A nanobody against heat shock protein 15

Our target is heat shock protein 15 from Pseudomonadota, a bacterial protein associated with the large ribosomal subunit. Here is the chain we work with: MMLDTEHDNGVRLDRWLWAARFFKTRAAAVEAIRAGHVLLNDRRTRPAKSVRQGDVLRIRRKTFVCAVTVCNLINKRVAPQLAAKAYVEDPMSIQRREALRRQLRLQPQPVRKSKGRPDKKERRQLAQMRYAGEPR

Our binder is a nanobody, and it starts as: QVQLVESGGGLVQAGGSLRLSCAASGSSFLVLYMGWYRQAPGKQRELVAAILPNGRTDYADSVKGRFTISRDNAKNTVYLQMNSLKPGDTAVYYCNLGALRGGDVYSYWGQGTQVTVSS

Co-folded model of the target and the binder:
């Protein structure tokens, strides 16, 4: 089967990660790559390494590893909707993240804040629960 | 345009084996992943196995150790070797291909092939 080679003009990995919004700054992307938190085709790599369409990146997050395949070789930071088109996430990686997100949503934090407050004893308990809608 | 042709399903006794095949044809696309899903009556479709462009594979826990996904790059064909089959593996199995075409990502599905495991 013919592979598309017209897009072998790679983009630096650090620039692409920033452009695709995996990191807020290019410097943060560089730091993550050097720390081994970003693997290119399952190997440690360097910030200047060129990525190409079809490359698989594994990006360490706080609680899981995000696996994505590079689709578009963007080189400037774009709006989130366009950034999402730069890659496709591994379906199993998506399932794992969705399962974690479901687990976090079951944590009991926002329920009391949506009701309003009538009594005295509840003020002590609500002081620990006033962070509705945001994970710690 | 991409077409997926599945084969290899059928009826098998528990403990038996089947090998599913899915051939992708068409032009002007880059494969981003290939995989197998299954759906039993009254259940949600579930991902069974996936293979990425770099050869990395991943499996649902329910089939790990019994099923093996593999790919023939020259034929753009993905296989699912299913060993030690159980009645609970009975389902329609769907081939799935994620492809890049013209800068956009598309998901293609085969028609599905029935696998029935008798006790």
């Amino acid at each position: 089967m013919m592979l598309d080679t017209e897009h072998d003009n790679g983009v630096r990995l650090d620039r692409w990660l920033w452009a695709a919004r995996f990191f807020k700054t290019r410097a943060a992307a560089v730091e993550a790559i050097r720390a081994g938190h970003v693997l290119l085709n399952d190997r440690r790599t360097r910030p200047a390494k060129s990525v190409r369409q079809g490359d698989v990146l594994r990006i360490r997050r706080k609680t899981f590893v995000c696996a994505v395949t590079v689709c578009n070789l963007i080189n400037k930071r774009v709006a989130p909707q366009l950034a999402a088109k730069a890659y496709v996430e591994d379906p199993m990686s998506i399932q794992r993240r969705e399962a974690l997100r479901r687990q976090l949503r079951l944590q009991p934090q926002p329920v009391r804040k949506s009701k309003g407050r009538p009594d005295k004893k509840e003020r002590r308990q609500l002081a620990q629960m006033r962070y509705a809608g945001e994970p710690r | 345009q991409v077409q997926l042709v599945e084969s290899g399903g059928g009826l098998v006794q528990a403990g038996g084996s089947l090998r599913l095949s899915c051939a992708a044809s068409g032009s002007s696309f880059l494969v981003l992943y290939m995989g197998w899903y299954r759906q039993a009556p009254g259940k949600q479709r579930e991902l069974v196995a996936a293979i990425l462009p770099n050869g990395r594979t991943d499996y649902a826990d329910s089939v790990k150790g019994r099923f093996t996904i593999s790919r023939d790059n020259a034929k753009n064909t993905v296989y699912l070797q299913m060993n030690s089959l159980k009645p609970g593996d009975t389902a329609v199995y769907y081939c799935n291909l994620g492809a890049l075409r013209g800068g956009d990502v598309y998901s293609y599905w085969g028609q599905g092939t029935q696998v029935t495991v008798s006790s």

The site on the target spans strands carrying V56, R58, T69 and V88, loops carrying N41, D42, Q53, C71, N72 and D90, and helical positions K85, P91, M92 and R96. Both chains are numbered sequentially, without an antibody numbering scheme. Every structure and binding effect here comes from computation, and none has been measured. Each mutant is built on, and compared with, the best design so far, which we call the template.

1. We begin with L32R in CDR1 and D58Y in CDR2. The predicted interface is far worse than the template's, with no reliable placement of the binder. Its L32 normally rests on the target's T69, C71 and V88, while its D58 forms a salt bridge with the target's R96. We bring a charge to a largely nonpolar patch and remove a charge pair, and either could be responsible.

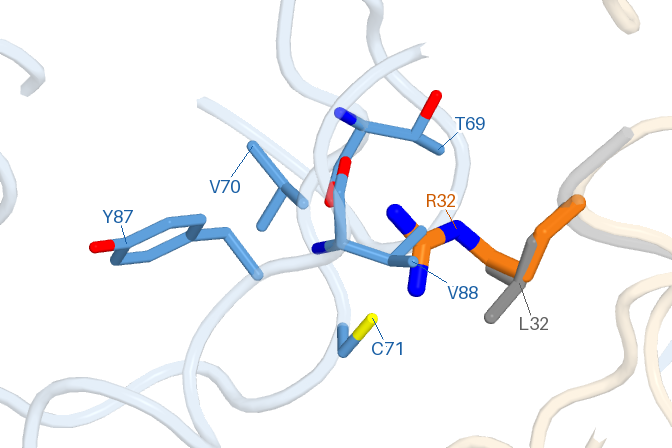
L32R laid onto the template's pose near the target's T69, C71 and V88, with the old side chain gray, the new one orange and target residues blue. Dashes in these pictures mark polar contacts in a single prediction; a bond that most other predictions lack is treated as absent in the text.

2. N54G in CDR2, with D104L in CDR3, likely disfavors complex formation. Glycine gives up the binder's packing on the target's N41 and V56 and its hydrogen bond to D42. The new leucine does settle against the target's L82 and K85, but the binder shifts, trading several contacts for others. We keep the template.

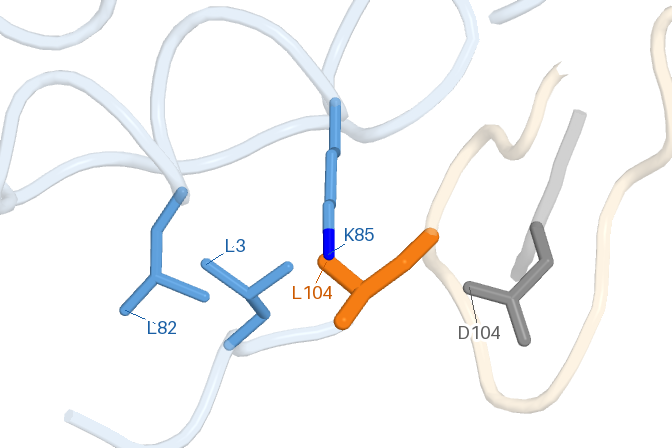
D104L beside the target's L3, L82 and K85.

3. Now take L32R with G103T in CDR3. The predicted effect on binding is strongly detrimental, and no dependable pose emerges. The binder's G103 had a backbone hydrogen bond to the target's N72, and threonine may restrict that backbone. Arginine is common to this mutant and the first, which makes it a suspect without isolating it.

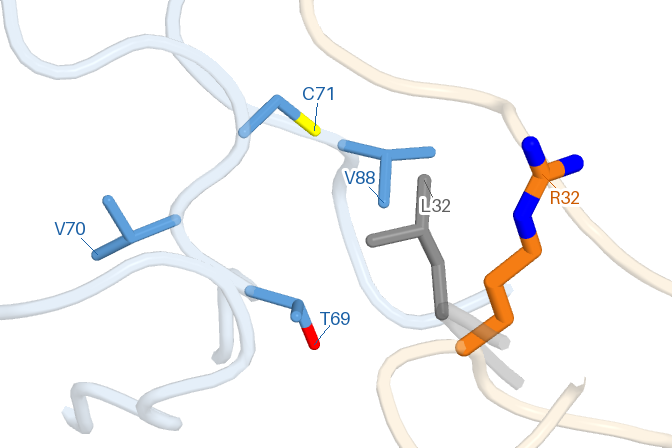
L32R superimposed on the template's pose, by the target's T69, C71 and V88.

4. With Y33S in CDR1 and A50Y in CDR2, the modelled interface is much poorer. The binder's Y33 lay against the target's V88 and P91, a surface serine is probably too small to cover. Tyrosine, meanwhile, adds bulk where the binder's A50 only grazed the target's D90. Without a credible pose, we cannot separate the two.

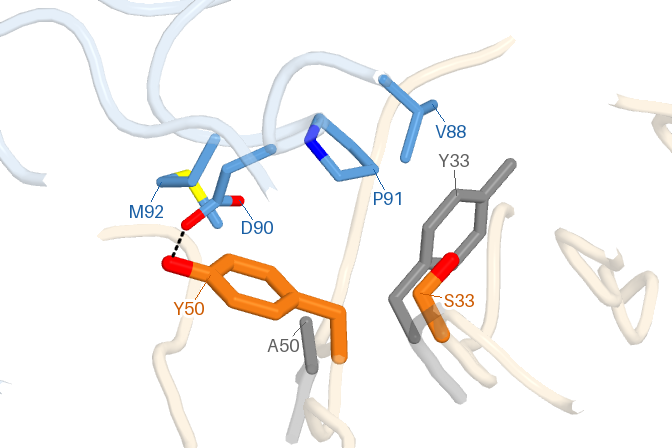
A50Y and Y33S with the target's V88, D90, P91 and M92.

5. D104E, alone in CDR3, likely leaves complex formation about unchanged. Aspartate only brushes the target's K85, and glutamate does the same. The extra carbon preserves the charge and adds no firm contact, so the template stays.

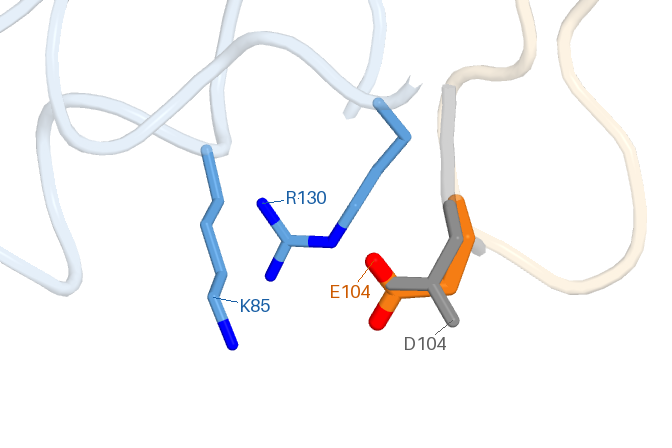
D104E near the target's K85 and R130, with the old binder laid onto the new pose.

6. The computed effect of L32F with the CDR2 edit L52R is severely detrimental. These binder leucines covered neighboring patches of the target, the first at T69, C71 and V88, the second at V56 and D90. You might expect arginine to pair with D90, but no convincing complex forms. Both replacements are larger, so crowding is plausible.

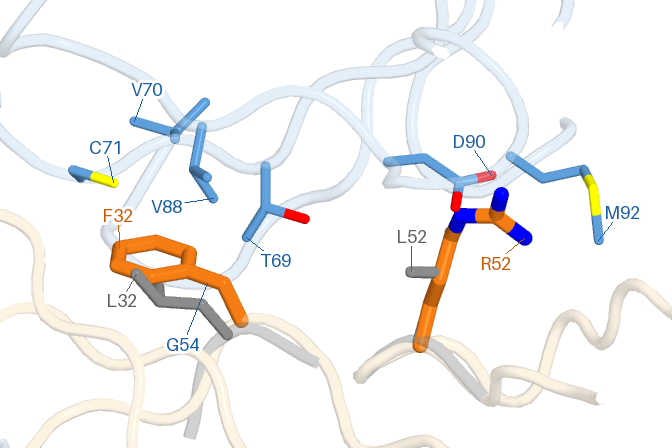
L32F and L52R laid onto the template's pose, among the target's T69, C71, V88 and D90.

7. For G26P in CDR1 with L100N in CDR3, the predicted interface is worse. Neither residue at binder position 26 holds a steady contact. At 100, leucine's packing on the target's C71 becomes a hydrogen bond to that residue's backbone, and the binder's N54 loses its bond to the target's D42. The polar contact may be a poor exchange for packing, though proline could also disturb its own loop.

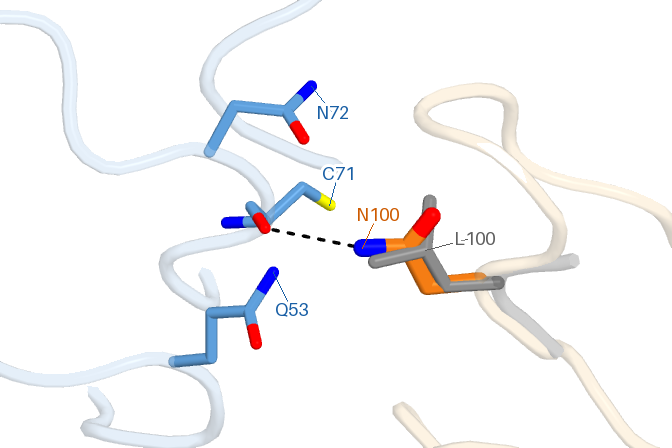
L100N by the target's Q53, C71 and N72, with the old binder laid onto the new pose.

8. F29R in CDR1, with Y59R in CDR2, likely makes little difference to complex formation. Binder position 29 stays clear of the target, while 59 goes from skimming the target's M92 to skimming M92 and R96. These side chains are probably too peripheral to matter much, and we keep neither edit.

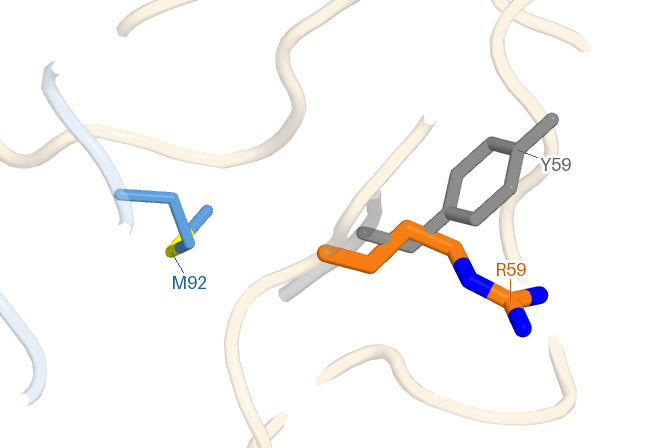
Y59R next to the target's M92.

9. L32N with V105I in CDR3 has a strongly detrimental predicted effect on binding, leaving the pose uncertain. Both original binder residues lean on the target's V88. Asparagine brings a polar amide to that greasy surface and isoleucine adds a carbon, so either may spoil the fit.

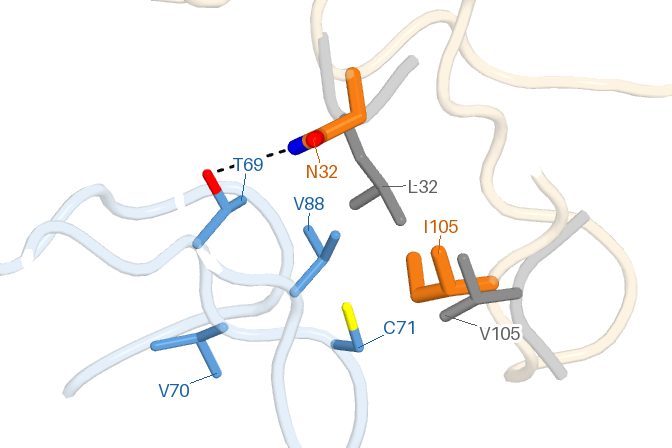
L32N and V105I around the target's T69, C71 and V88.

10. L52W on its own gives a far worse predicted interface, with no trustworthy pose. Here we can assign the loss to one edit. Leucine fits against the target's V56 and D90, and we infer that the much larger indole ring has no room there.

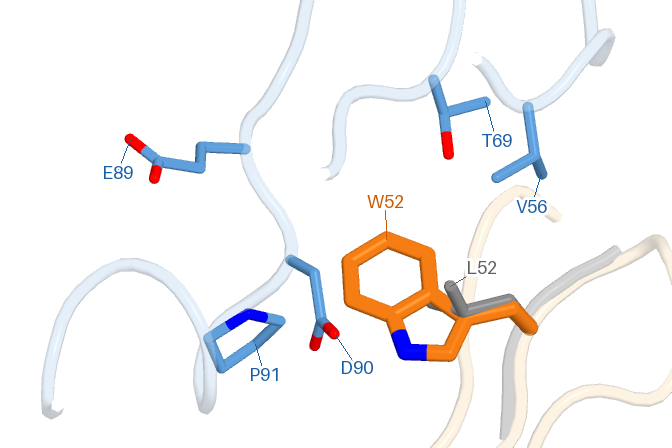
L52W superimposed on the template's pose, near the target's V56, T69 and D90.

11. L52P with D58E likely disfavors complex formation. Proline keeps the contact with the target's V56 but loses D90. Glutamate looks attractive, since it forms salt bridges with both R58 and R96 of the target and no longer sits close to the negative D90. Yet the binder shifts, and its L32 leaves the target's C71. An extra salt bridge does not ensure a better predicted complex.

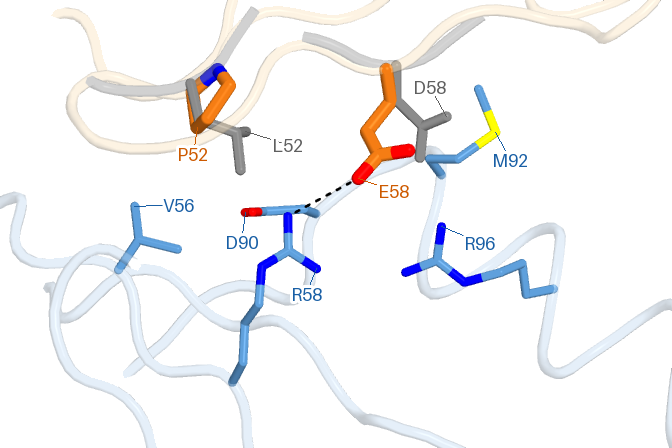
D58E and L52P with the target's V56, R58, D90 and R96.

12. Next comes N54G by itself, and its predicted effect on binding is strongly detrimental. The binder loses the side chain that met the target's N41, D42 and V56, and finds no reliable pose. That suggests asparagine helps anchor CDR2. Mutant 2 suffered less from the same edit, so D104L may have partly compensated.

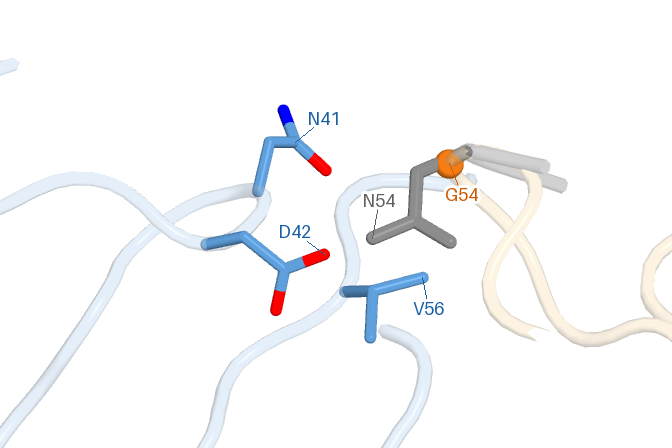
N54G laid onto the template's pose, beside the target's N41, D42 and V56.

13. With N54R and D58R, the modelled interface is again far worse and the placement doubtful. We replace the binder's compact amide at 54 and reverse its charge at 58. Although the target offers D42 and D90 as partners, its R58 and R96 could repel the incoming arginines.

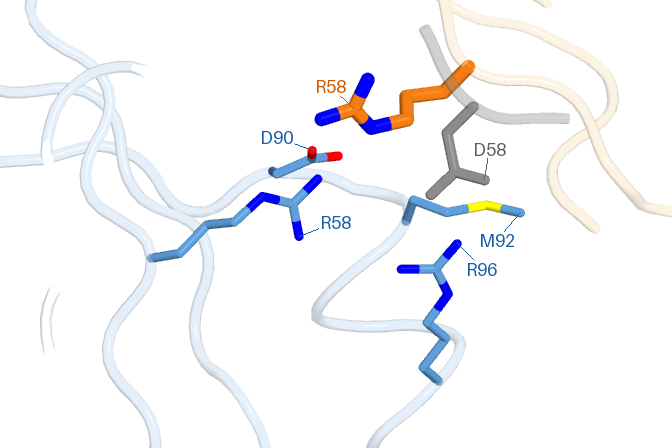
D58R among the target's R58, D90, M92 and R96.

14. L32I with A50K likely disfavors complex formation by a wide margin, and no settled pose appears. Isoleucine branches closer to the backbone than leucine, which could matter against the target's T69, C71 and V88. Lysine might reach the target's D90, but needs far more room than alanine. We cannot tell which edit does the damage.

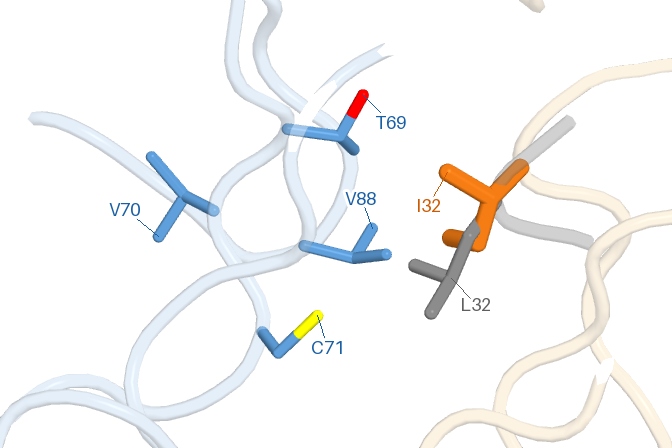
L32I facing the target's T69, C71 and V88.

15. The predicted effect of P53A in CDR2 with L100Y is favorable. Where leucine touched only the target's C71, tyrosine packs on Q53, C71 and N72 and hydrogen bonds to N72. Alanine rests on the target's G54, which proline hardly reached. The binder's N54 switches its hydrogen bond from the target's D42 to N41, its Y59 gains a backbone bond to R96, and its G103 loses the one to N72. Broader coverage may explain the gain, but the edits share the credit, and both enter the template.

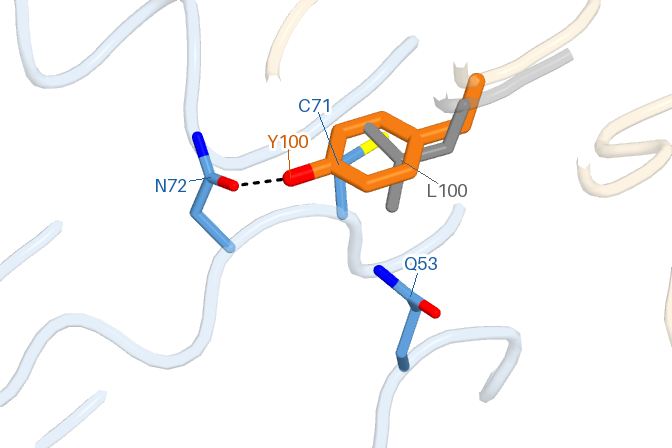
L100Y against the target's Q53, C71 and N72.

16. For L32A, the predicted interface is better than the new template's. Leucine here touched the target's C71 and V88. Alanine gives up C71, keeps V88, and both packs on T69 and makes a backbone hydrogen bond to it. The binder's D104 and V105 also come to rest on the target's K85. A smaller side chain probably lets the binder sit closer, and we carry L32A forward.

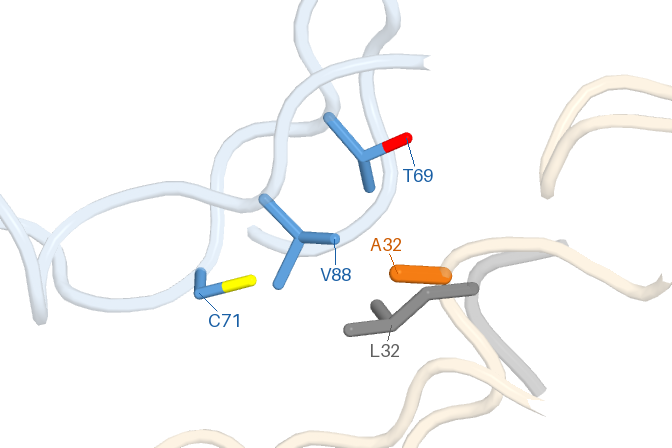
L32A with the target's T69, C71 and V88.

17. L52I with N54W likely disfavors complex formation strongly, giving no dependable pose. Both original binder residues touched the target's V56, and the asparagine hydrogen bonded to N41. Altered branching beside a bulky ring may disrupt that fit, though neither edit is isolated. The template stands.

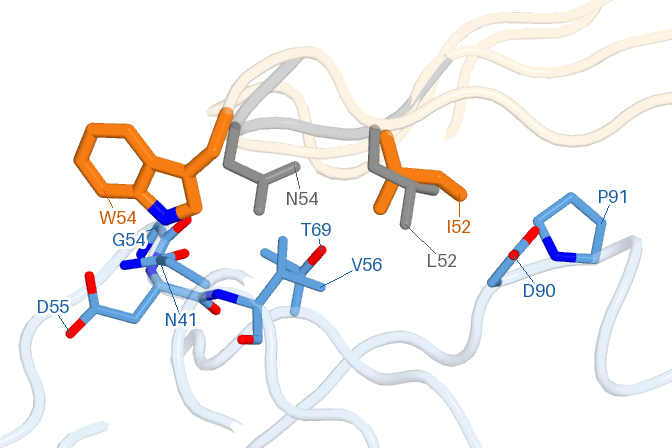
N54W and L52I laid onto the template's pose, near the target's N41, V56 and D90.

The best design overall is mutant 16, carrying L32A, P53A and L100Y. Its predicted interface is confident and far better than the one we started with. Its sequence is: QVQLVESGGGLVQAGGSLRLSCAASGSSFLVAYMGWYRQAPGKQRELVAAILANGRTDYADSVKGRFTISRDNAKNTVYLQMNSLKPGDTAVYYCNLGAYRGGDVYSYWGQGTQVTVSS

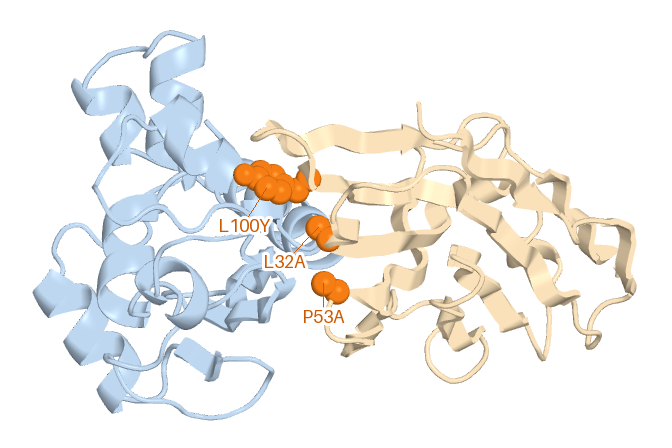
The whole final complex, with the target pale blue, the binder pale orange and side chains that differ from the start as orange spheres.

So what does this target want? The predictions favor a small residue at binder position 32, letting the backbone reach the target's T69. Every larger replacement there fared badly, though always alongside another edit. They also favor tyrosine at 100, over the target's C71 and N72, together with alanine at 53, against its G54.

In CDR2, they favor keeping the binder's L52 on the target's V56 and D90, and its N54 bonded to the target's N41. The binder's R56 and D58 supply complementary charges for the target's D42 and R96, and its D104 pairs with the target's K85. The binder's Y33, L47 and V105 give nonpolar cover to the target's V88, P91 and M92, though their individual contributions are untested.

The clearest things to avoid, in these predictions, are tryptophan at binder position 52 and glycine at 54. Paired edits also counsel caution over bulk at 50 and 54, serine at 33 and losing the acid at 58. Overall, the modelled complex favors a close fit at the center, with polar partners around its edge.